# Fitting a minibinder to a Nesterenkonia amidohydrolase family protein

The surface this binder covered was a short helical stretch carrying exposed arginines, with an acidic loop nearby and a proline-rich tail at the end of the chain. It belongs to a nicotinamide-nucleotide amidohydrolase family protein from Nesterenkonia, and the sequence used may be just one domain. All structures and binding outcomes here came from computer predictions, with nothing measured in the lab.

Target sequence: MSPNRDDIELIQRMGHRGISLATAESLTAGALAARIAEVPGASVALLGGVIAYCNEVKQETLGVDSGLLEEKGAVDGEVAAQMAAGAAAACHAGIGVSTTGVAGPEPHQGKPVGTVYVGISADARVVGRYRLSLPEDCAECPAEEGLAGYRLLELDGDRASIRQASVEAALKLVRDLLHTEPAGLPEAP

Starting binder, 66 residues: PVDLLDKTLEEIFKFAERVLKNGQVLPIKFRDKDGDEIDAVLLRYKNFIFLFTREGEYIDNYEIPR

In the starting model, the binder's Tyr45, Phe48, Phe50 and Tyr58 lay along the target's helix, from Ala124 to Arg129. Binder Lys46 reached the loop at Ala143 to Gly146, while Val25, Pro27 and Val41 met the tail around Leu185 to Ala188. This design was the first lead, and each trial modified the current lead.

## Trial 1: Leu43Arg

The predicted verdict on Leu43Arg was an improved binder. Leucine, on the binder's second strand, had made no lasting contact, whereas the longer arginine brushed the target's Arg131, Leu185 and Pro186. Binder Tyr45 also stopped resting against target Gly146. Extra reach may have helped, though such faint contacts explain little. This became the current lead.

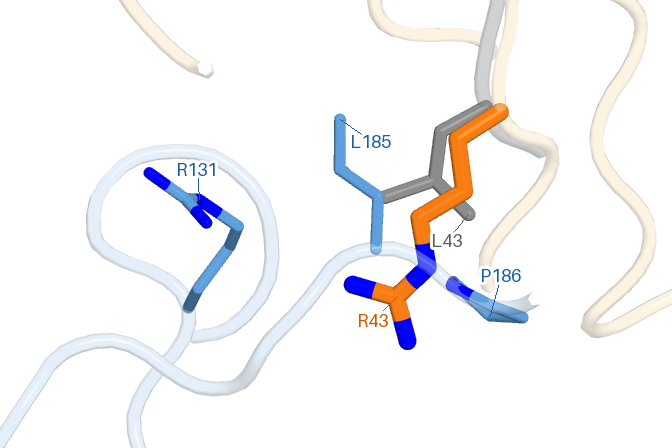
Leu43Arg beside target Arg131, Leu185 and Pro186, with the old side chain in gray, the new one in orange and target residues in blue. These views use one predicted model apiece and draw its polar contacts as dashes; the text counts only contacts that most of the models share.

## Trial 2: Tyr58Leu

Relative to the current lead, Tyr58Leu was predicted to bind far worse. The tyrosine, in a binder loop, had rested against target Arg129, and with leucine the model could not place the binder reliably. An aromatic ring offers arginine a flat face that leucine lacks, which may be why hydrophobicity alone fell short.

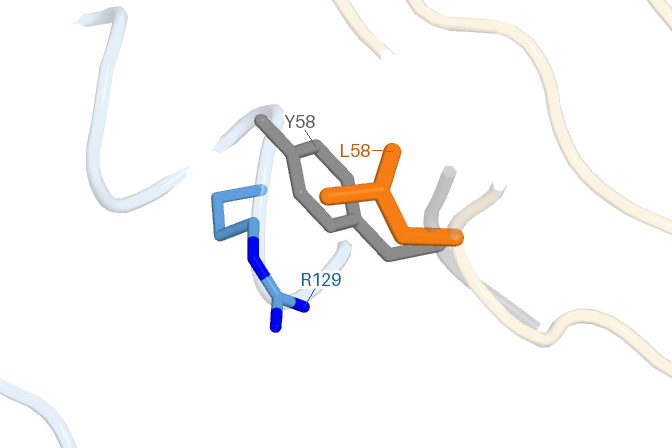
Tyr58Leu with target Arg129.

## Trial 3: Tyr58Gly

Tyr58Gly seemed to hurt predicted binding severely. Glycine left no side chain to cover target Arg129, and no dependable complex emerged. It may also have loosened the binder's loop.

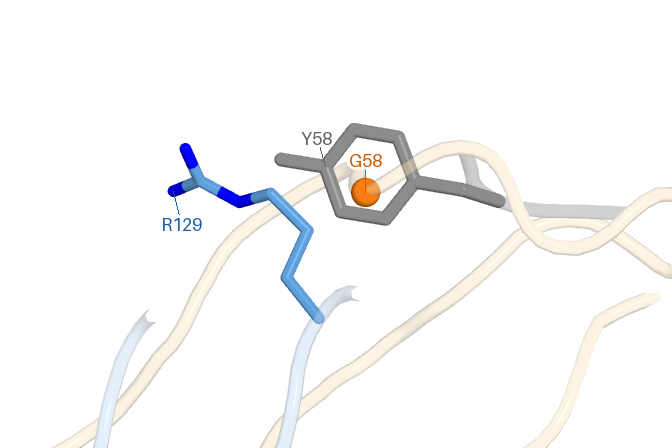
Tyr58Gly with target Arg129.

## Trial 4: Lys46Ser, Phe48Gln and Glu63Trp

For Lys46Ser, Phe48Gln and Glu63Trp together, the computed verdict was a badly impaired binder. Lys46 had touched target Ala124 and Gly146 and hydrogen-bonded to the backbone of Ala143, while Phe48 had covered Ala124 and Arg125. Glu63 had no regular partner. The variant's placement was uncertain. Shrinking two interface residues is a plausible cause, but no single replacement can be blamed.

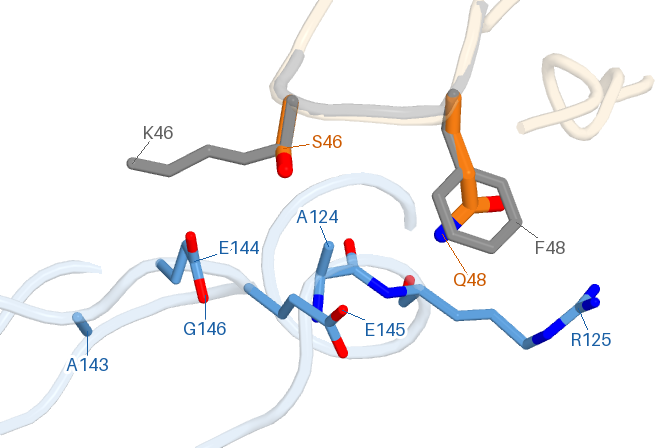
Phe48Gln and Lys46Ser, laid onto the earlier design's pose, with target Ala124, Arg125 and Ala143 to Gly146.

## Trial 5: Asn61Asp

Against the current lead, Asn61Asp was expected to bind better. The asparagine on the binder's fourth strand had not engaged the target, but aspartate formed a salt bridge with target Arg125. The two side chains are nearly the same shape, so the added negative charge was the likely benefit. Asp61 joined Arg43 in the current lead.

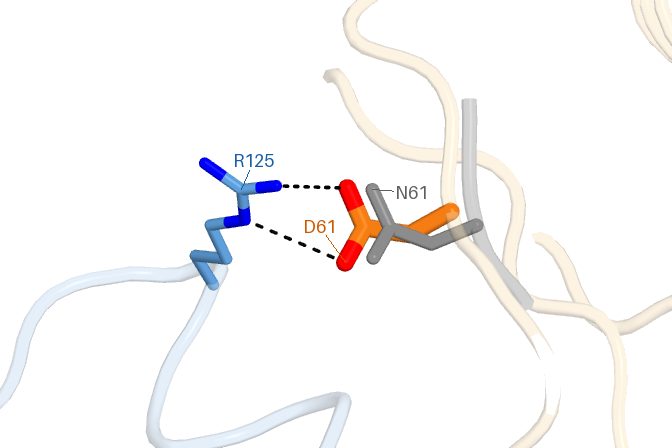
Asn61Asp with target Arg125.

## Trial 6: Tyr58Gln

In the model, Tyr58Gln appeared to weaken binding greatly. Glutamine still lay against target Arg129, as tyrosine had. Merely touching the arginine was apparently not enough, which again suggested a need for the broad ring.

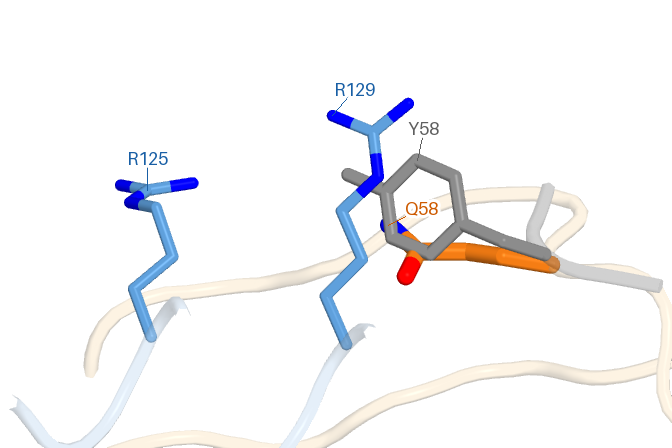
Tyr58Gln with target Arg125 and Arg129.

## Trial 7: Val25Ile

Val25Ile came out as a roughly equivalent binder in the prediction. On the first strand, valine had touched target Pro186, and the slightly larger isoleucine reached Leu185 as well. Elsewhere, binder Arg66 lost its salt bridge to target Glu145. Either branched side chain seemed to suit this nonpolar patch, and the lead kept valine.

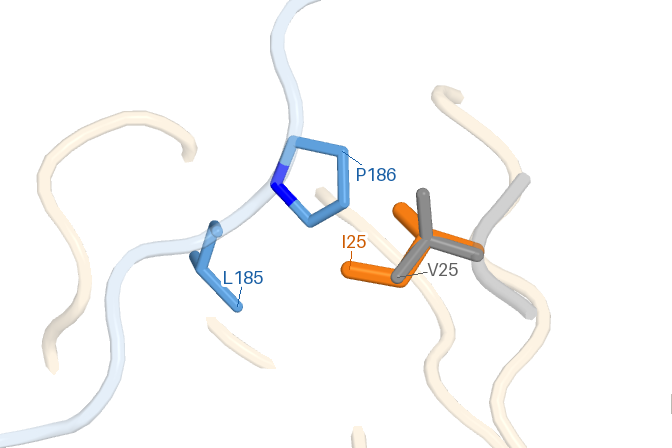
Val25Ile with target Leu185 and Pro186.

## Trial 8: Tyr58Asp

Compared with the current lead, Tyr58Asp was modelled as binding much worse. An acid might seem a natural partner for target Arg129, yet exchanging the ring for a short carboxylate left the model unsure where the binder sat. Charge apparently could not stand in for aromatic surface here.

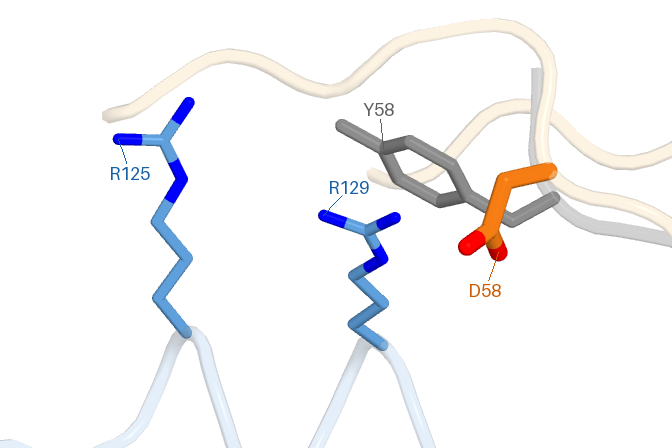
Tyr58Asp, laid onto the earlier design's pose, with target Arg125 and Arg129.

## Trial 9: Asp61Gln

Asp61Gln looked harmful to predicted binding. The salt bridge to target Arg125 gave way to glancing contacts with Arg125 and Arg129. Neutral amides of both lengths had now fared worse than aspartate, supporting the idea that this position benefits from charge.

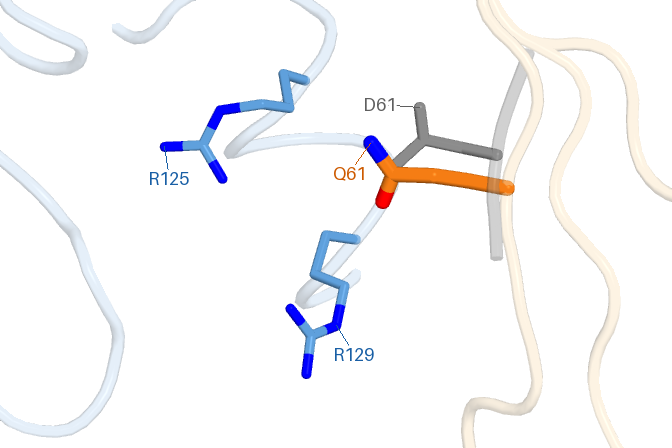
Asp61Gln with target Arg125 and Arg129.

## Trial 10: Ala16Gly, Phe52Tyr and Glu63Gln

The model's verdict on Ala16Gly, Phe52Tyr and Glu63Gln was an improved binder. On the third strand, Tyr52 kept phenylalanine's contacts with target Arg131 and Leu185 and added a hydrogen bond to the backbone of Gly128. Gln63 grazed target Arg125, which glutamate had not, and position 16, in the binder's helix, stayed out of contact. Binder Val25 gained target Ala188, while Tyr45 lost touch with Gly128.

The new hydroxyl is an appealing explanation, since it adds a polar bond without giving up the ring, but it was never tested alone. All three replacements entered the current lead.

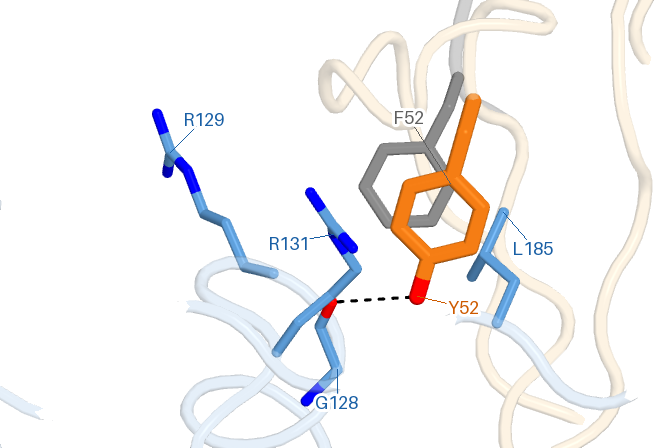
Phe52Tyr with target Gly128, Arg129, Arg131 and Leu185.

## Trial 11: Phe15Tyr, Ile38Gln and Asn47Gly

Relative to the current lead, Phe15Tyr, Ile38Gln and Asn47Gly were predicted to bind about the same. Positions 15 and 38 were off the interface before and after. Glycine gave up Asn47's faint touch on target Ala124, and neighbouring Lys46 slipped off target Gly146. These peripheral changes seemed tolerable as a set, but were not kept.

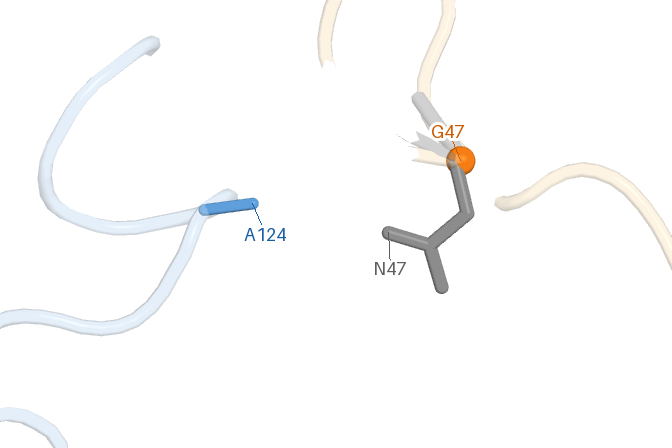
Asn47Gly with target Ala124.

## Trial 12: Phe50Asp

Phe50Asp seemed to damage computed binding heavily. From the third strand, phenylalanine had spanned target Arg125, Gly128 and Arg129, and without it no trustworthy arrangement was found. Glycine leaves a flat spot on a helix that a ring can fill, and a short, charged side chain probably covered it poorly despite the flanking arginines.

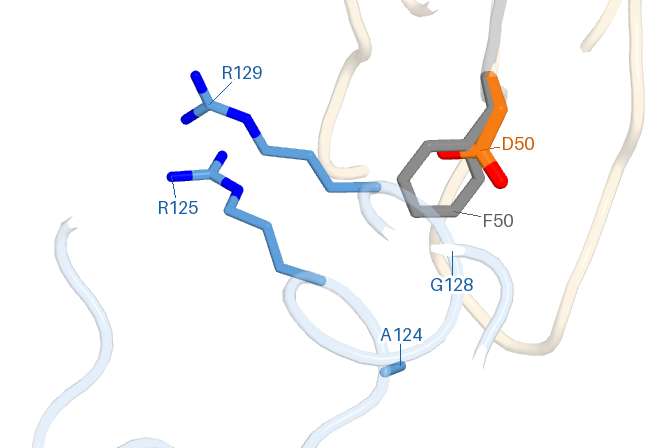
Phe50Asp, laid onto the earlier design's pose, with target Ala124, Arg125, Gly128 and Arg129.

## Trial 13: Arg43Phe, Asp61Asn and Gln63Glu

Arg43Phe, Asp61Asn and Gln63Glu yielded a predicted verdict of an impaired binder. Phe43 settled against target Pro186 but gave up arginine's light contacts with Gly128, Arg131 and Leu185. Asn61 only hydrogen-bonded to target Arg125, with Glu63 taking over the salt bridge, and binder Phe50 lost target Arg129. Moving the acid did not make up for the rest, though the individual effects cannot be separated.

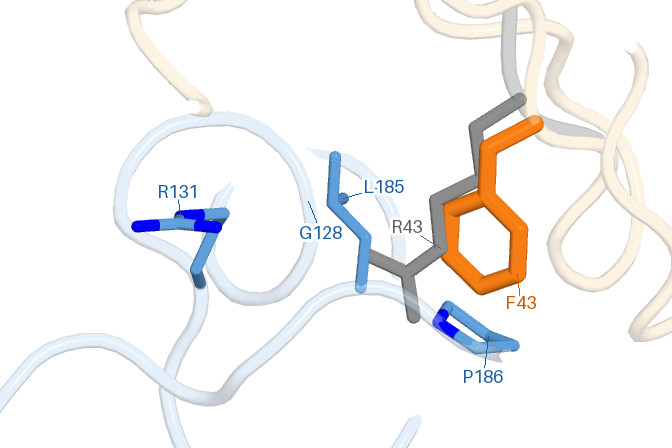
Arg43Phe with target Gly128, Arg131, Leu185 and Pro186.

## Trial 14: Lys46Tyr, Phe50Leu and Glu55Asp

Set against the current lead, Lys46Tyr, Phe50Leu and Glu55Asp were expected to bind worse. Tyr46 touched only target Glu145, forfeiting lysine's contacts with Ala124, Glu144 and Gly146 and its bond to Ala143. Leu50 held target Gly128 and Arg129 but not Arg125, and Asp55 no longer skimmed Arg131.

Binder Tyr45 shifted from target Gly146 to Gly128, losing its backbone hydrogen bond. Asp61 lay less closely against Arg125, although it and Tyr58 gained polar bonds to Arg129. The looser hold on the acidic loop may have outweighed those gains.

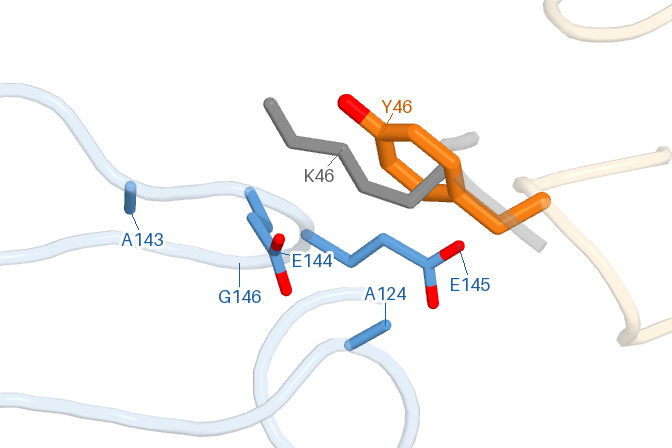
Lys46Tyr with target Ala124 and Ala143 to Gly146.

## Trial 15: Gly23Ser, Gln24Leu and Val41Asp

Together, Gly23Ser, Gln24Leu and Val41Asp appeared to reduce predicted binding. Val41 had rested on target Leu185, while Gly23 and Gln24 had brushed Pro186 and Pro189. None of the new residues held on to the target. Binder Val25, Tyr45 and Phe50 also lost target Ala188, Gly146 and Arg129, respectively. A charge facing a leucine is the natural suspect, but it was not isolated.

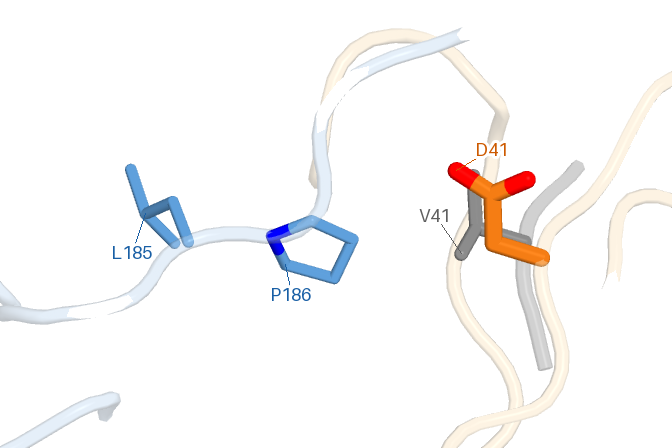
Val41Asp with target Leu185 and Pro186.

## Trial 16: Phe50Gln

The computed verdict on Phe50Gln was a severely impaired binder. With the ring over target Arg125, Gly128 and Arg129 gone, the binder again had no reliable placement. Glutamine is neutral, so aspartate's earlier result was probably about more than charge. Both replacements removed a large nonpolar surface.

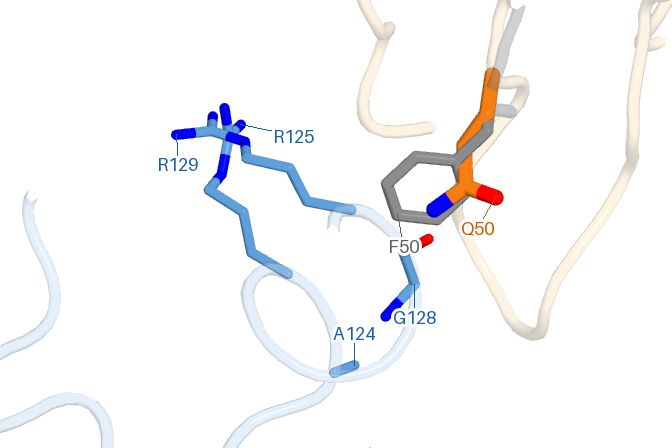
Phe50Gln with target Ala124, Arg125, Gly128 and Arg129.

## Trial 17: Arg43Trp

Relative to the current lead, Arg43Trp was predicted to bind worse. Like phenylalanine, tryptophan leaned on target Pro186 and dropped the light contacts with Gly128, Arg131 and Leu185. Binder Phe50 again lost target Arg129. A rigid ring here may nudge the binder off its seat on the helix, while a flexible arginine can adapt.

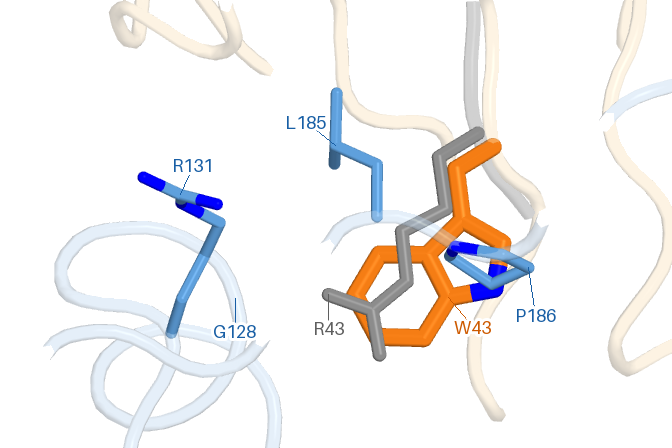
Arg43Trp with target Gly128, Arg131, Leu185 and Pro186.

## The final design

The best design overall came from trial 10 and carried Ala16Gly, Leu43Arg, Phe52Tyr, Asn61Asp and Glu63Gln. It was predicted to bind far better than the start, with a confidently modelled interface.

Final binder: PVDLLDKTLEEIFKFGERVLKNGQVLPIKFRDKDGDEIDAVLRRYKNFIFLYTREGEYIDDYQIPR

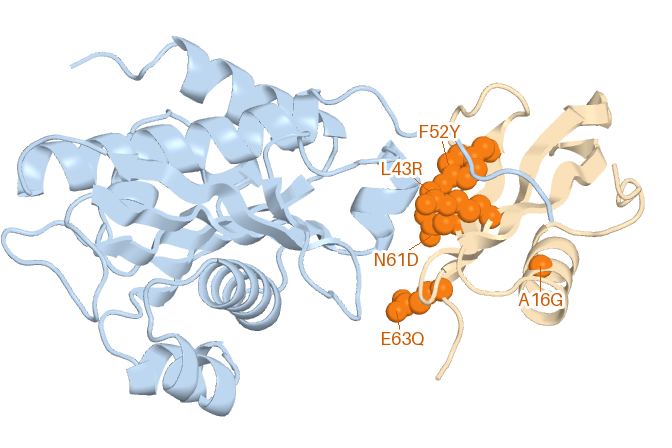
The whole final complex, with the target in pale blue, the binder in pale orange and side chains that differ from the start as orange spheres.

## What this target wants

The predictions favor aromatic rings against the target's helix, most clearly binder Phe50 across Arg125, Gly128 and Arg129, and Tyr58 against Arg129. Beside them, they favor an aspartate at binder position 61 to pair with target Arg125, and a flexible arginine at 43. Tyr52, bonded to the target's Gly128 backbone, belonged to a favored combination.

Binder Tyr45, Lys46 and Phe48 covered target Ala124, with the first two also hydrogen-bonding to the acidic loop's backbone. Small nonpolar residues at 25, 27 and 41 met the tail, and position 25 accepted valine or isoleucine. Apart from 25, these positions were changed only in groups or not at all, so the case for keeping them is less direct.

The predictions argue against polar replacements at binder position 50, losing the ring at 58, neutral amides at 61, bulky rings at 43 and, more tentatively, a charge at 41. Near this target's arginines, an acid was favored where it added a partner and strongly disfavored where it displaced a ring.